The target was an antibiotic biosynthesis monooxygenase from an Acidobacteriota bacterium, possibly a single domain of it.

Target sequence: MKDEPNIARLWTGQTTHQEAEAYYRHVREKVIPKLKEIEGHKAAYVLCRPIGERIEFLVMTVWDSMTSIRKFAGAEAERAVVAPEAKAVLFSFDEFVRHYEILS

Starting minibinder sequence: SHERKYRAFRAASEEEKQAAKREAARLVDEALRRVEDEDISMVLDILRGKLRKGEILEHQVVRLMELIAEVLSQ

In silico complex, binder last:
């Protein structure tokens, strides 16, 4: 029973260097607090790296099940949940995410 | 693609960039009146605000023009 793997949900998006701070502030202040309210949400990791004139963000969230993810993302769980505020600052972003079982 | 349009906009003259901004300003209100998708509506409203404040970045002008075209081509 306790051995069911957690699920990692991975999303990427890019900002300009100018907008990277505003995007991260949005994630820290709006996205992460909402995730913490959802039963089954376990963790969030916000990673970034420069790619030329842009910054790529990788947001990895950890959940106890696809059922918990659907509470966040709805029935079409593979579709990214991207707030309009984020869409307004992002240069590009994934419209679909990937889910992985965490094996270790 | 967005990236191609952004590169073209970036290469344009300042006069051409300002003309594009004026055109977007003229069309965004009609796009907001016609849009049915709530997320697109909110993005249009945010980008209109940035345009009016002079805080809009070049890739955001391109995005605004793309969304306007999408809504008005309907």
């Amino acid at each position: 029973m306790k051995d069911e793997p957690n699920i990692a949900r991975l999303w990427t998006g890019q900002t300009t260097h100018q907008e990277a701070e505003a995007y991260y502030r949005h994630v820290r202040e709006k996205v992460i607090p909402k995730l913490k309210e959802i039963e089954g949400h376990k963790a969030a990791y916000v990673l970034c790296r420069p790619i030329g004139e842009r910054i790529e963000f990788l947001v990895m969230t950890v959940w106890d099940s696809m059922t918990s993810i659907r509470k966040f993302a709805g029935a079409e769980a593979e579709r990214a949940v991207v707030a309009p505020e984020a869409k307004a600052v992002l240069f590009s972003f994934d419209e679909f995410v990937r889910h992985y079982e965490i094996l270790s | 693609s967005h990236e191609r349009k952004y590169r073209a906009f970036r290469a344009a003259s300042e006069e051409e960039k300002q003309a594009a901004k004026r055109e977007a300003a003229r069309l965004v209100d009609e796009a907001l009146r016609r849009v049915e998708d709530e997320d697109i509506s909110m993005v249009l409203d945010i980008l209109r605000g940035k345009l009016r404040k002079g805080e809009i970045l070049e890739h955001q002008v391109v995005r605004l023009m793309e969304l306007i075209a999408e809504v008005l081509s309907q």

All structures and changes in binding described here were computed, not measured.

## Trial 1: His59

Mutating the binder's histidine 59 to methionine was predicted to destabilize binding severely relative to the starting design, the first baseline. In helix 4, His59 had hydrogen-bonded to target Glu19 and rested against Phe91. Methionine cannot donate that bond, and the variant could not be placed reliably on the target.

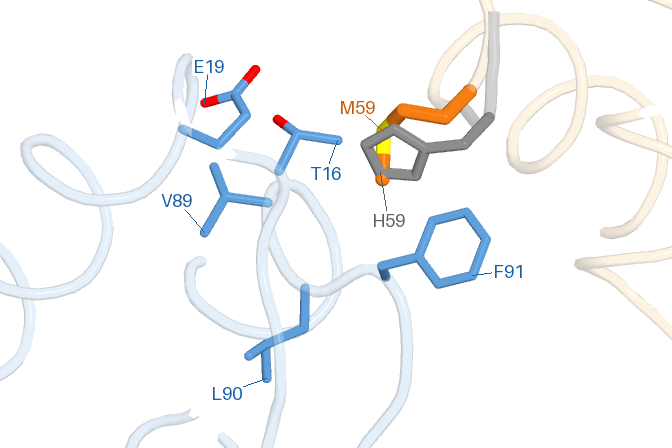
Histidine 59 to methionine, with the old side chain gray, the new one orange, and target residues including Glu19 and Phe91 blue. Only one of the repeated predictions is pictured each time, with dashes for its possible hydrogen bonds; only those that persist from model to model count as bonds in the text.

## Trial 2: Arg10

The arginine 10 to tyrosine variant was predicted to associate far less readily than the baseline. This helix 1 position lost its salt bridge to target Glu53 and found no lasting replacement, although binder Glu3 gained contact with target Phe91.

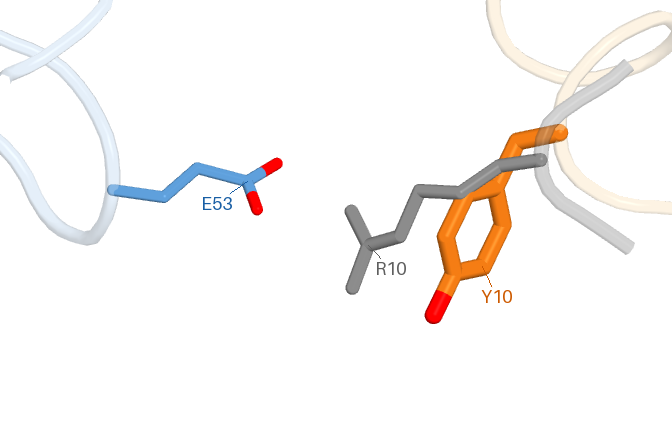
Arginine 10 to tyrosine, with target Glu53.

## Trial 3: Glu3

Predicted engagement waned on mutating glutamate 3 to glutamine. The neutral amide in helix 1 lay against target Phe91 but gave up the salt bridge to Arg54, suggesting that the negative charge was useful.

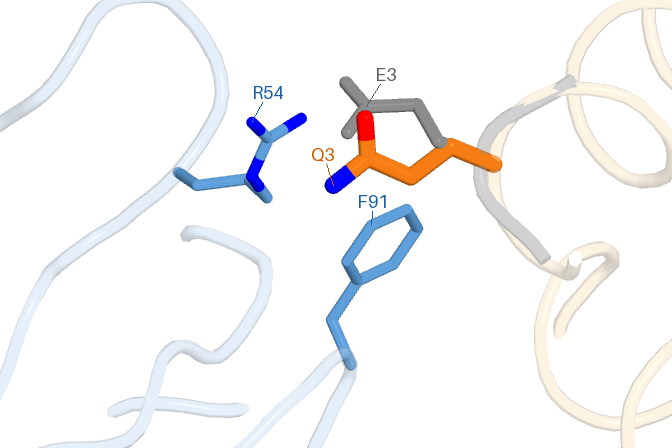
Glutamate 3 to glutamine, with target Arg54 and Phe91.

## Trial 4: His59

Checked in silico, histidine 59 to leucine looked like a major downgrade. Like methionine, leucine offered no hydrogen bond to target Glu19 and left the binding arrangement uncertain. Hydrophobicity alone apparently could not replace histidine.

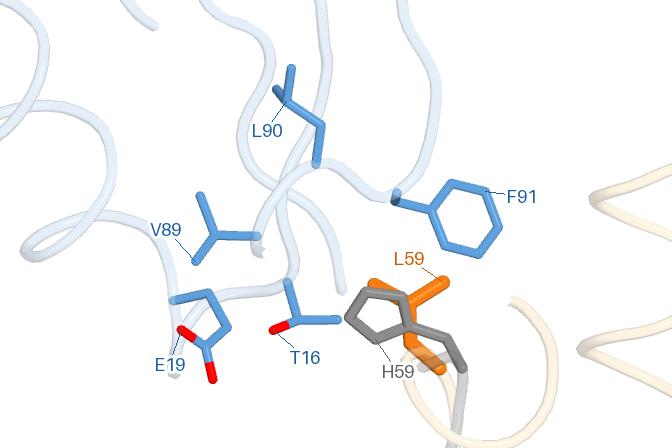
Histidine 59 to leucine, with target residues including Glu19 and Phe91.

## Trial 5: Glu3

For glutamate 3 to arginine, the computed verdict was weaker binding. Arginine hydrogen-bonded to target Ser92 but put a positive charge beside Arg54. Both replacements at this position had removed the salt bridge, which plausibly explained their shared outcome.

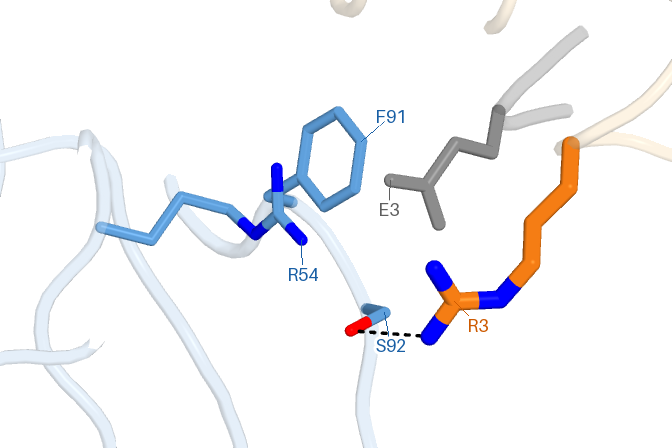
Glutamate 3 to arginine, with target Arg54, Phe91 and Ser92.

## Trial 6: Arg10 and Val43

A variant combining arginine 10 to glutamine with valine 43 to leucine was predicted to associate more readily, and became the baseline. In helix 3, the longer leucine touched target Lys87 and Ala88, where valine had touched Pro84 and Lys87. Binder Glu3 also gained contact with target Phe91.

Neither mutation could be credited alone. However, Gln10 gave up the bridge to target Glu53 and had no persistent partner, so losing that bridge probably did not fully explain tyrosine's result in trial 2.

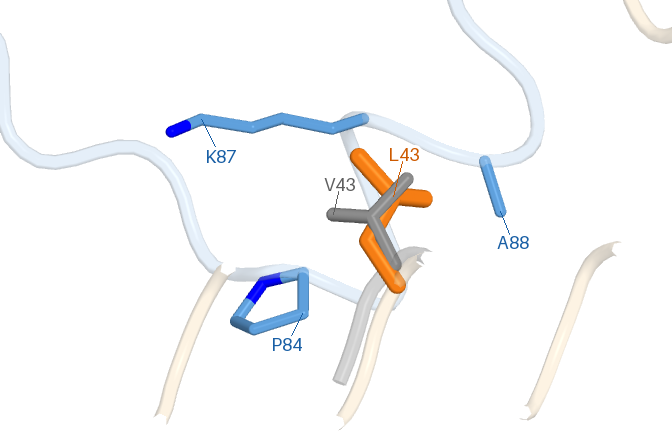
Valine 43 to leucine, with target Pro84, Lys87 and Ala88.

## Trial 7: His59

On the new baseline, histidine 59 to methionine made predicted engagement fall sharply. Histidine had touched target Glu19 and Phe91 while hydrogen-bonding to the former. Without it, the binder again had no dependable placement.

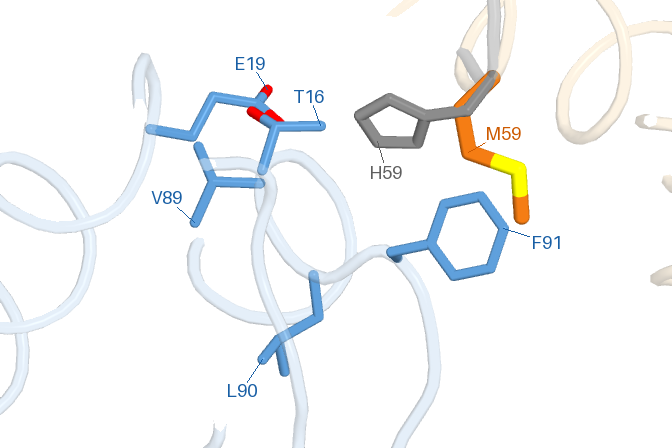
Histidine 59 to methionine, superimposed on the baseline's pose, with target residues including Glu19 and Phe91.

## Trial 8: Leu43

In silico, leucine 43 to tyrosine looked like a large step backward. Tyrosine kept the contacts with target Lys87 and Ala88 and even added a hydrogen bond to the Lys87 backbone, so the contacts did not explain the result.

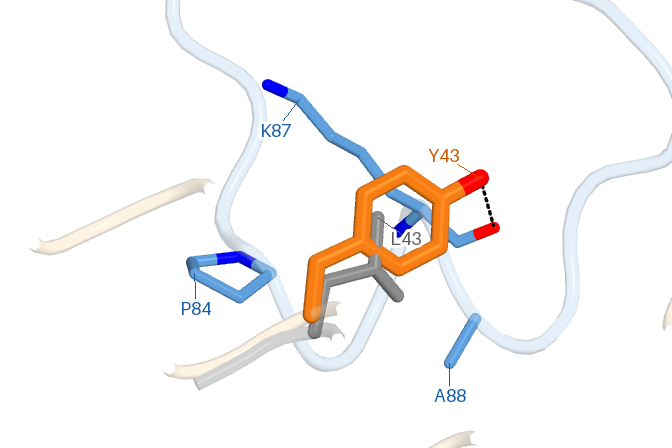
Leucine 43 to tyrosine, with target Pro84, Lys87 and Ala88.

## Trial 9: Met42 and Gln60

Together, methionine 42 to phenylalanine and glutamine 60 to histidine were predicted to be strongly destabilizing for binding. In helix 4, His60 preserved the hydrogen bonds to target Glu19 and the Ala88 backbone. In helix 3, Phe42 kept contact with target Pro84 and reached Glu85, which binder Ile46 no longer touched. The ring may have crowded its neighbor, but the two mutations' effects could not be separated.

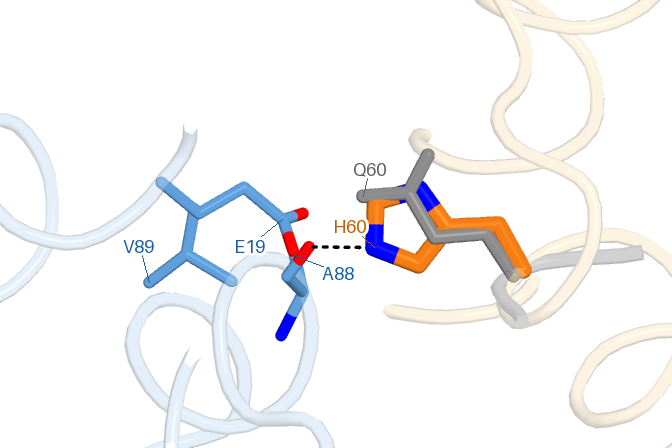
Glutamine 60 to histidine, with target Glu19, Ala88 and Val89.

## Trial 10: Leu43

The leucine 43 to tryptophan variant was predicted to associate more readily and was carried forward. The indole retained target Lys87 and Ala88 and extended to Phe93. Elsewhere, binder His2 gained a hydrogen bond to the target's Phe91 backbone, and binder Leu47 settled against target Ala88. Since tyrosine had fared badly, the benefit probably came from tryptophan's particular shape and reach rather than aromaticity alone.

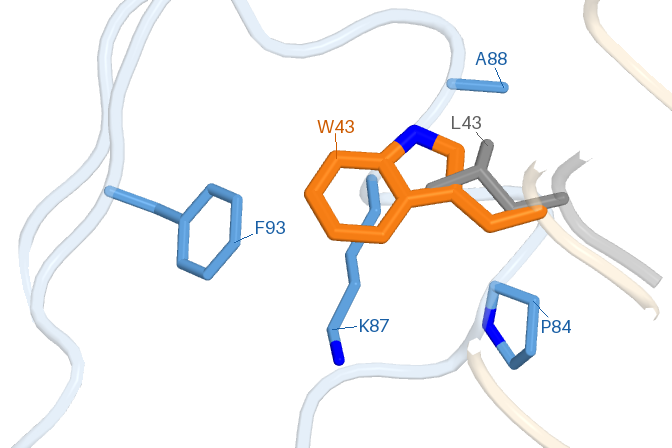
Leucine 43 to tryptophan, with target Pro84, Lys87, Ala88 and Phe93.

## Trial 11: Met42

Predicted engagement intensified with methionine 42 to alanine, which joined the baseline. Both residues touched target Pro84, so the contacts alone gave no explanation. Alanine favors helices and has no flexible side chain to immobilize, and may have made the contact at lower cost.

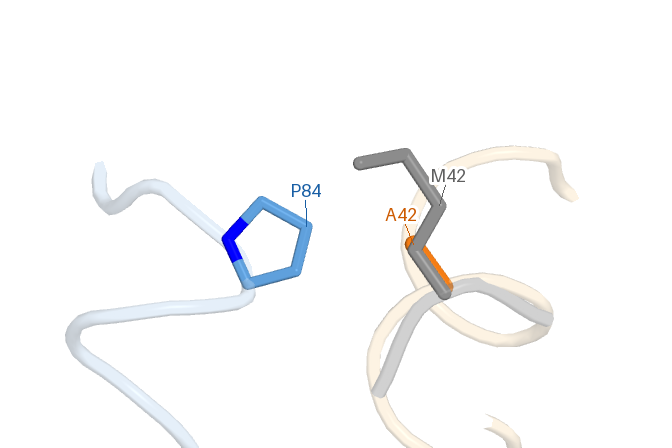
Methionine 42 to alanine, with target Pro84.

## Trial 12: Leu57

When modelled, leucine 57 to threonine looked like a downgrade. From a binder loop, leucine had leaned on target Gln18 and Glu19, which the shorter threonine only grazed, suggesting that reach mattered. Binder His59 gained packing against target Glu19, while binder His2 lost its hydrogen bond to the target backbone.

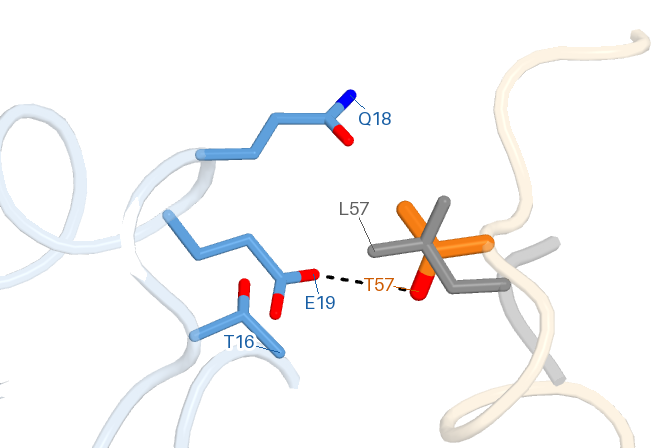
Leucine 57 to threonine, with target Thr16, Gln18 and Glu19.

## Trial 13: His2 and His59

For histidine 2 to phenylalanine combined with histidine 59 to methionine, the computed verdict was weaker binding. Both new residues touched target Phe91, and Met59 also reached Thr16 and Val89, but the histidines' hydrogen bonds to the Phe91 backbone and Glu19 were gone.

Binder Trp43 and Ile46 also lost contact with target Phe93 and Ala88, respectively. A new salt bridge from binder Arg7 to target Glu53, and packing of binder Gln60 against target Glu19, apparently did not compensate.

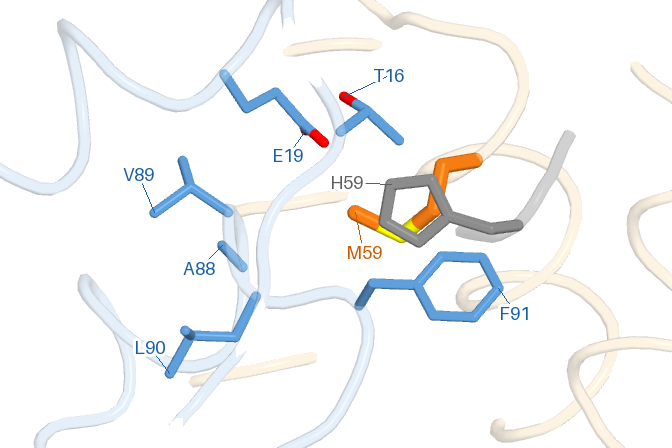
Histidine 59 to methionine, with target residues including Thr16, Glu19, Val89 and Phe91.

## Trial 14: Trp43 and His59

A variant pairing tryptophan 43 to valine with histidine 59 to methionine was predicted to associate far less readily. Valine touched target Pro84 and Ala88 but missed Lys87 and Phe93. Met59 again exchanged the bond to target Glu19 for nonpolar contacts, and binder His2 lost its hydrogen bond to the target backbone. Either mutation could have contributed.

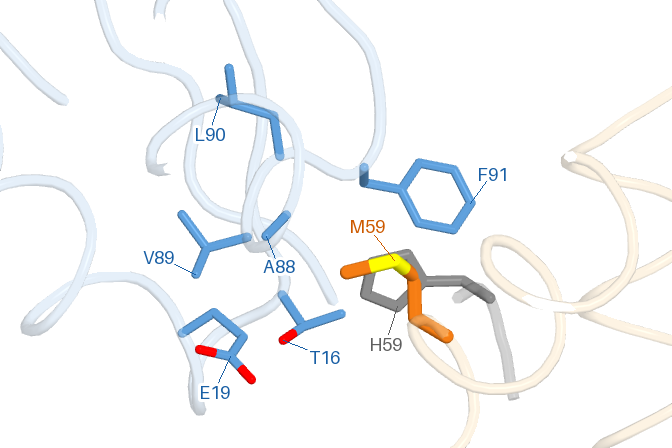
Histidine 59 to methionine, with target residues including Glu19, Ala88 and Phe91.

## Trial 15: Gln60

Predicted engagement dropped steeply with glutamine 60 to methionine, and no trustworthy bound arrangement emerged. Glutamine had hydrogen-bonded to both target Glu19 and the Ala88 backbone. Methionine is similar in size, so the missing polar group was the likely cause.

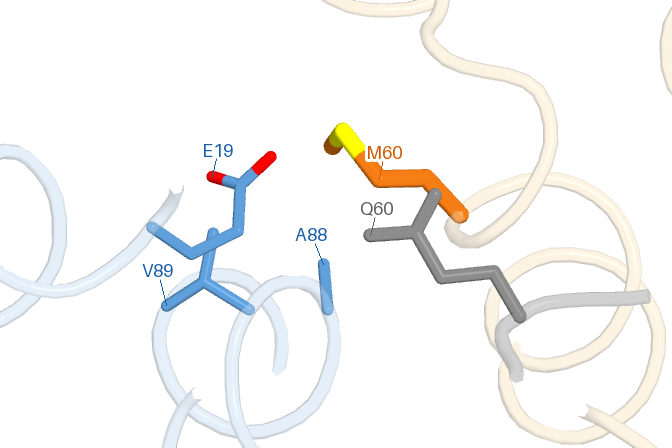
Glutamine 60 to methionine, with target Glu19, Ala88 and Val89.

## Trial 16: His59

Checked alone in silico on this baseline, histidine 59 to methionine looked like a major downgrade. Methionine nestled against target Thr16, Leu90 and Phe91, but this packing seemingly could not replace the hydrogen bond to Glu19.

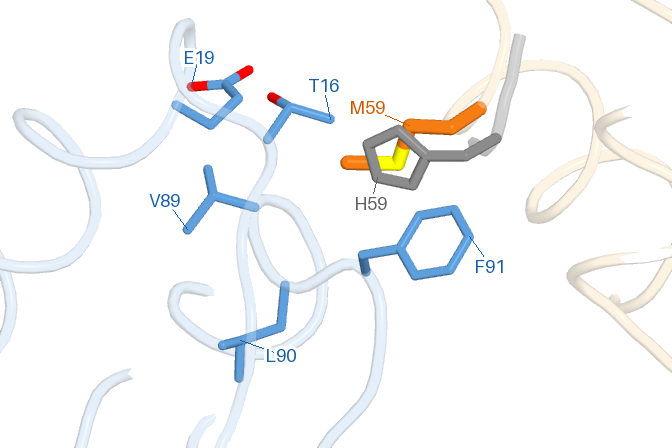
Histidine 59 to methionine, with target residues including Thr16, Glu19, Leu90 and Phe91.

## The resulting design

The best design was the baseline set in trial 11. Relative to the start, it carried arginine 10 to glutamine, methionine 42 to alanine and valine 43 to tryptophan. It was predicted to bind far better, with a confidently modelled interface.

Final sequence: SHERKYRAFQAASEEEKQAAKREAARLVDEALRRVEDEDISAWLDILRGKLRKGEILEHQVVRLMELIAEVLSQ

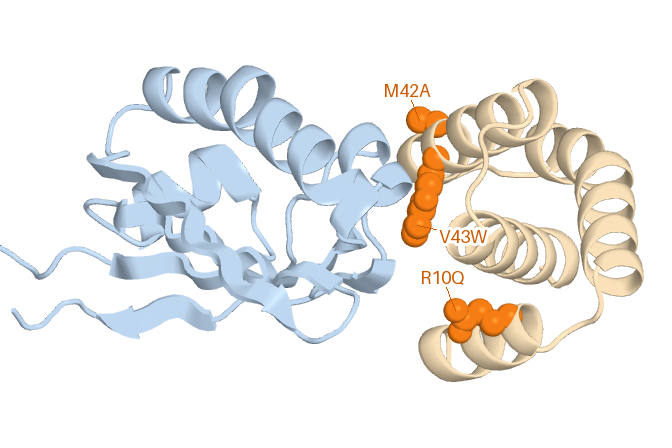
The final complex, with the target pale blue, the binder pale orange and the side chains that differ from the start as orange spheres.

## What the target wants

The predictions favored a binder that covered the target from Pro84 to Phe93. Binder His2, Glu3, Tyr6 and His59 gathered around target Phe91, whose backbone hydrogen-bonded to binder His2 and Arg63. In helix 3, the preference was for a small alanine at 42 beside a tryptophan at 43 that reached target Phe93, with binder Asp39, Ile46 and Leu47 completing the packing.

The predictions also favored keeping binder His59 and Gln60 as hydrogen-bond partners for target Glu19, a negative charge at binder position 3 opposite target Arg54, and leucine's reach at 57. Binder position 10 needed no lasting target contact. The choices to avoid were hydrophobic replacements at 59 or 60, glutamine or arginine at 3, threonine at 57, and tyrosine at 10 or 43.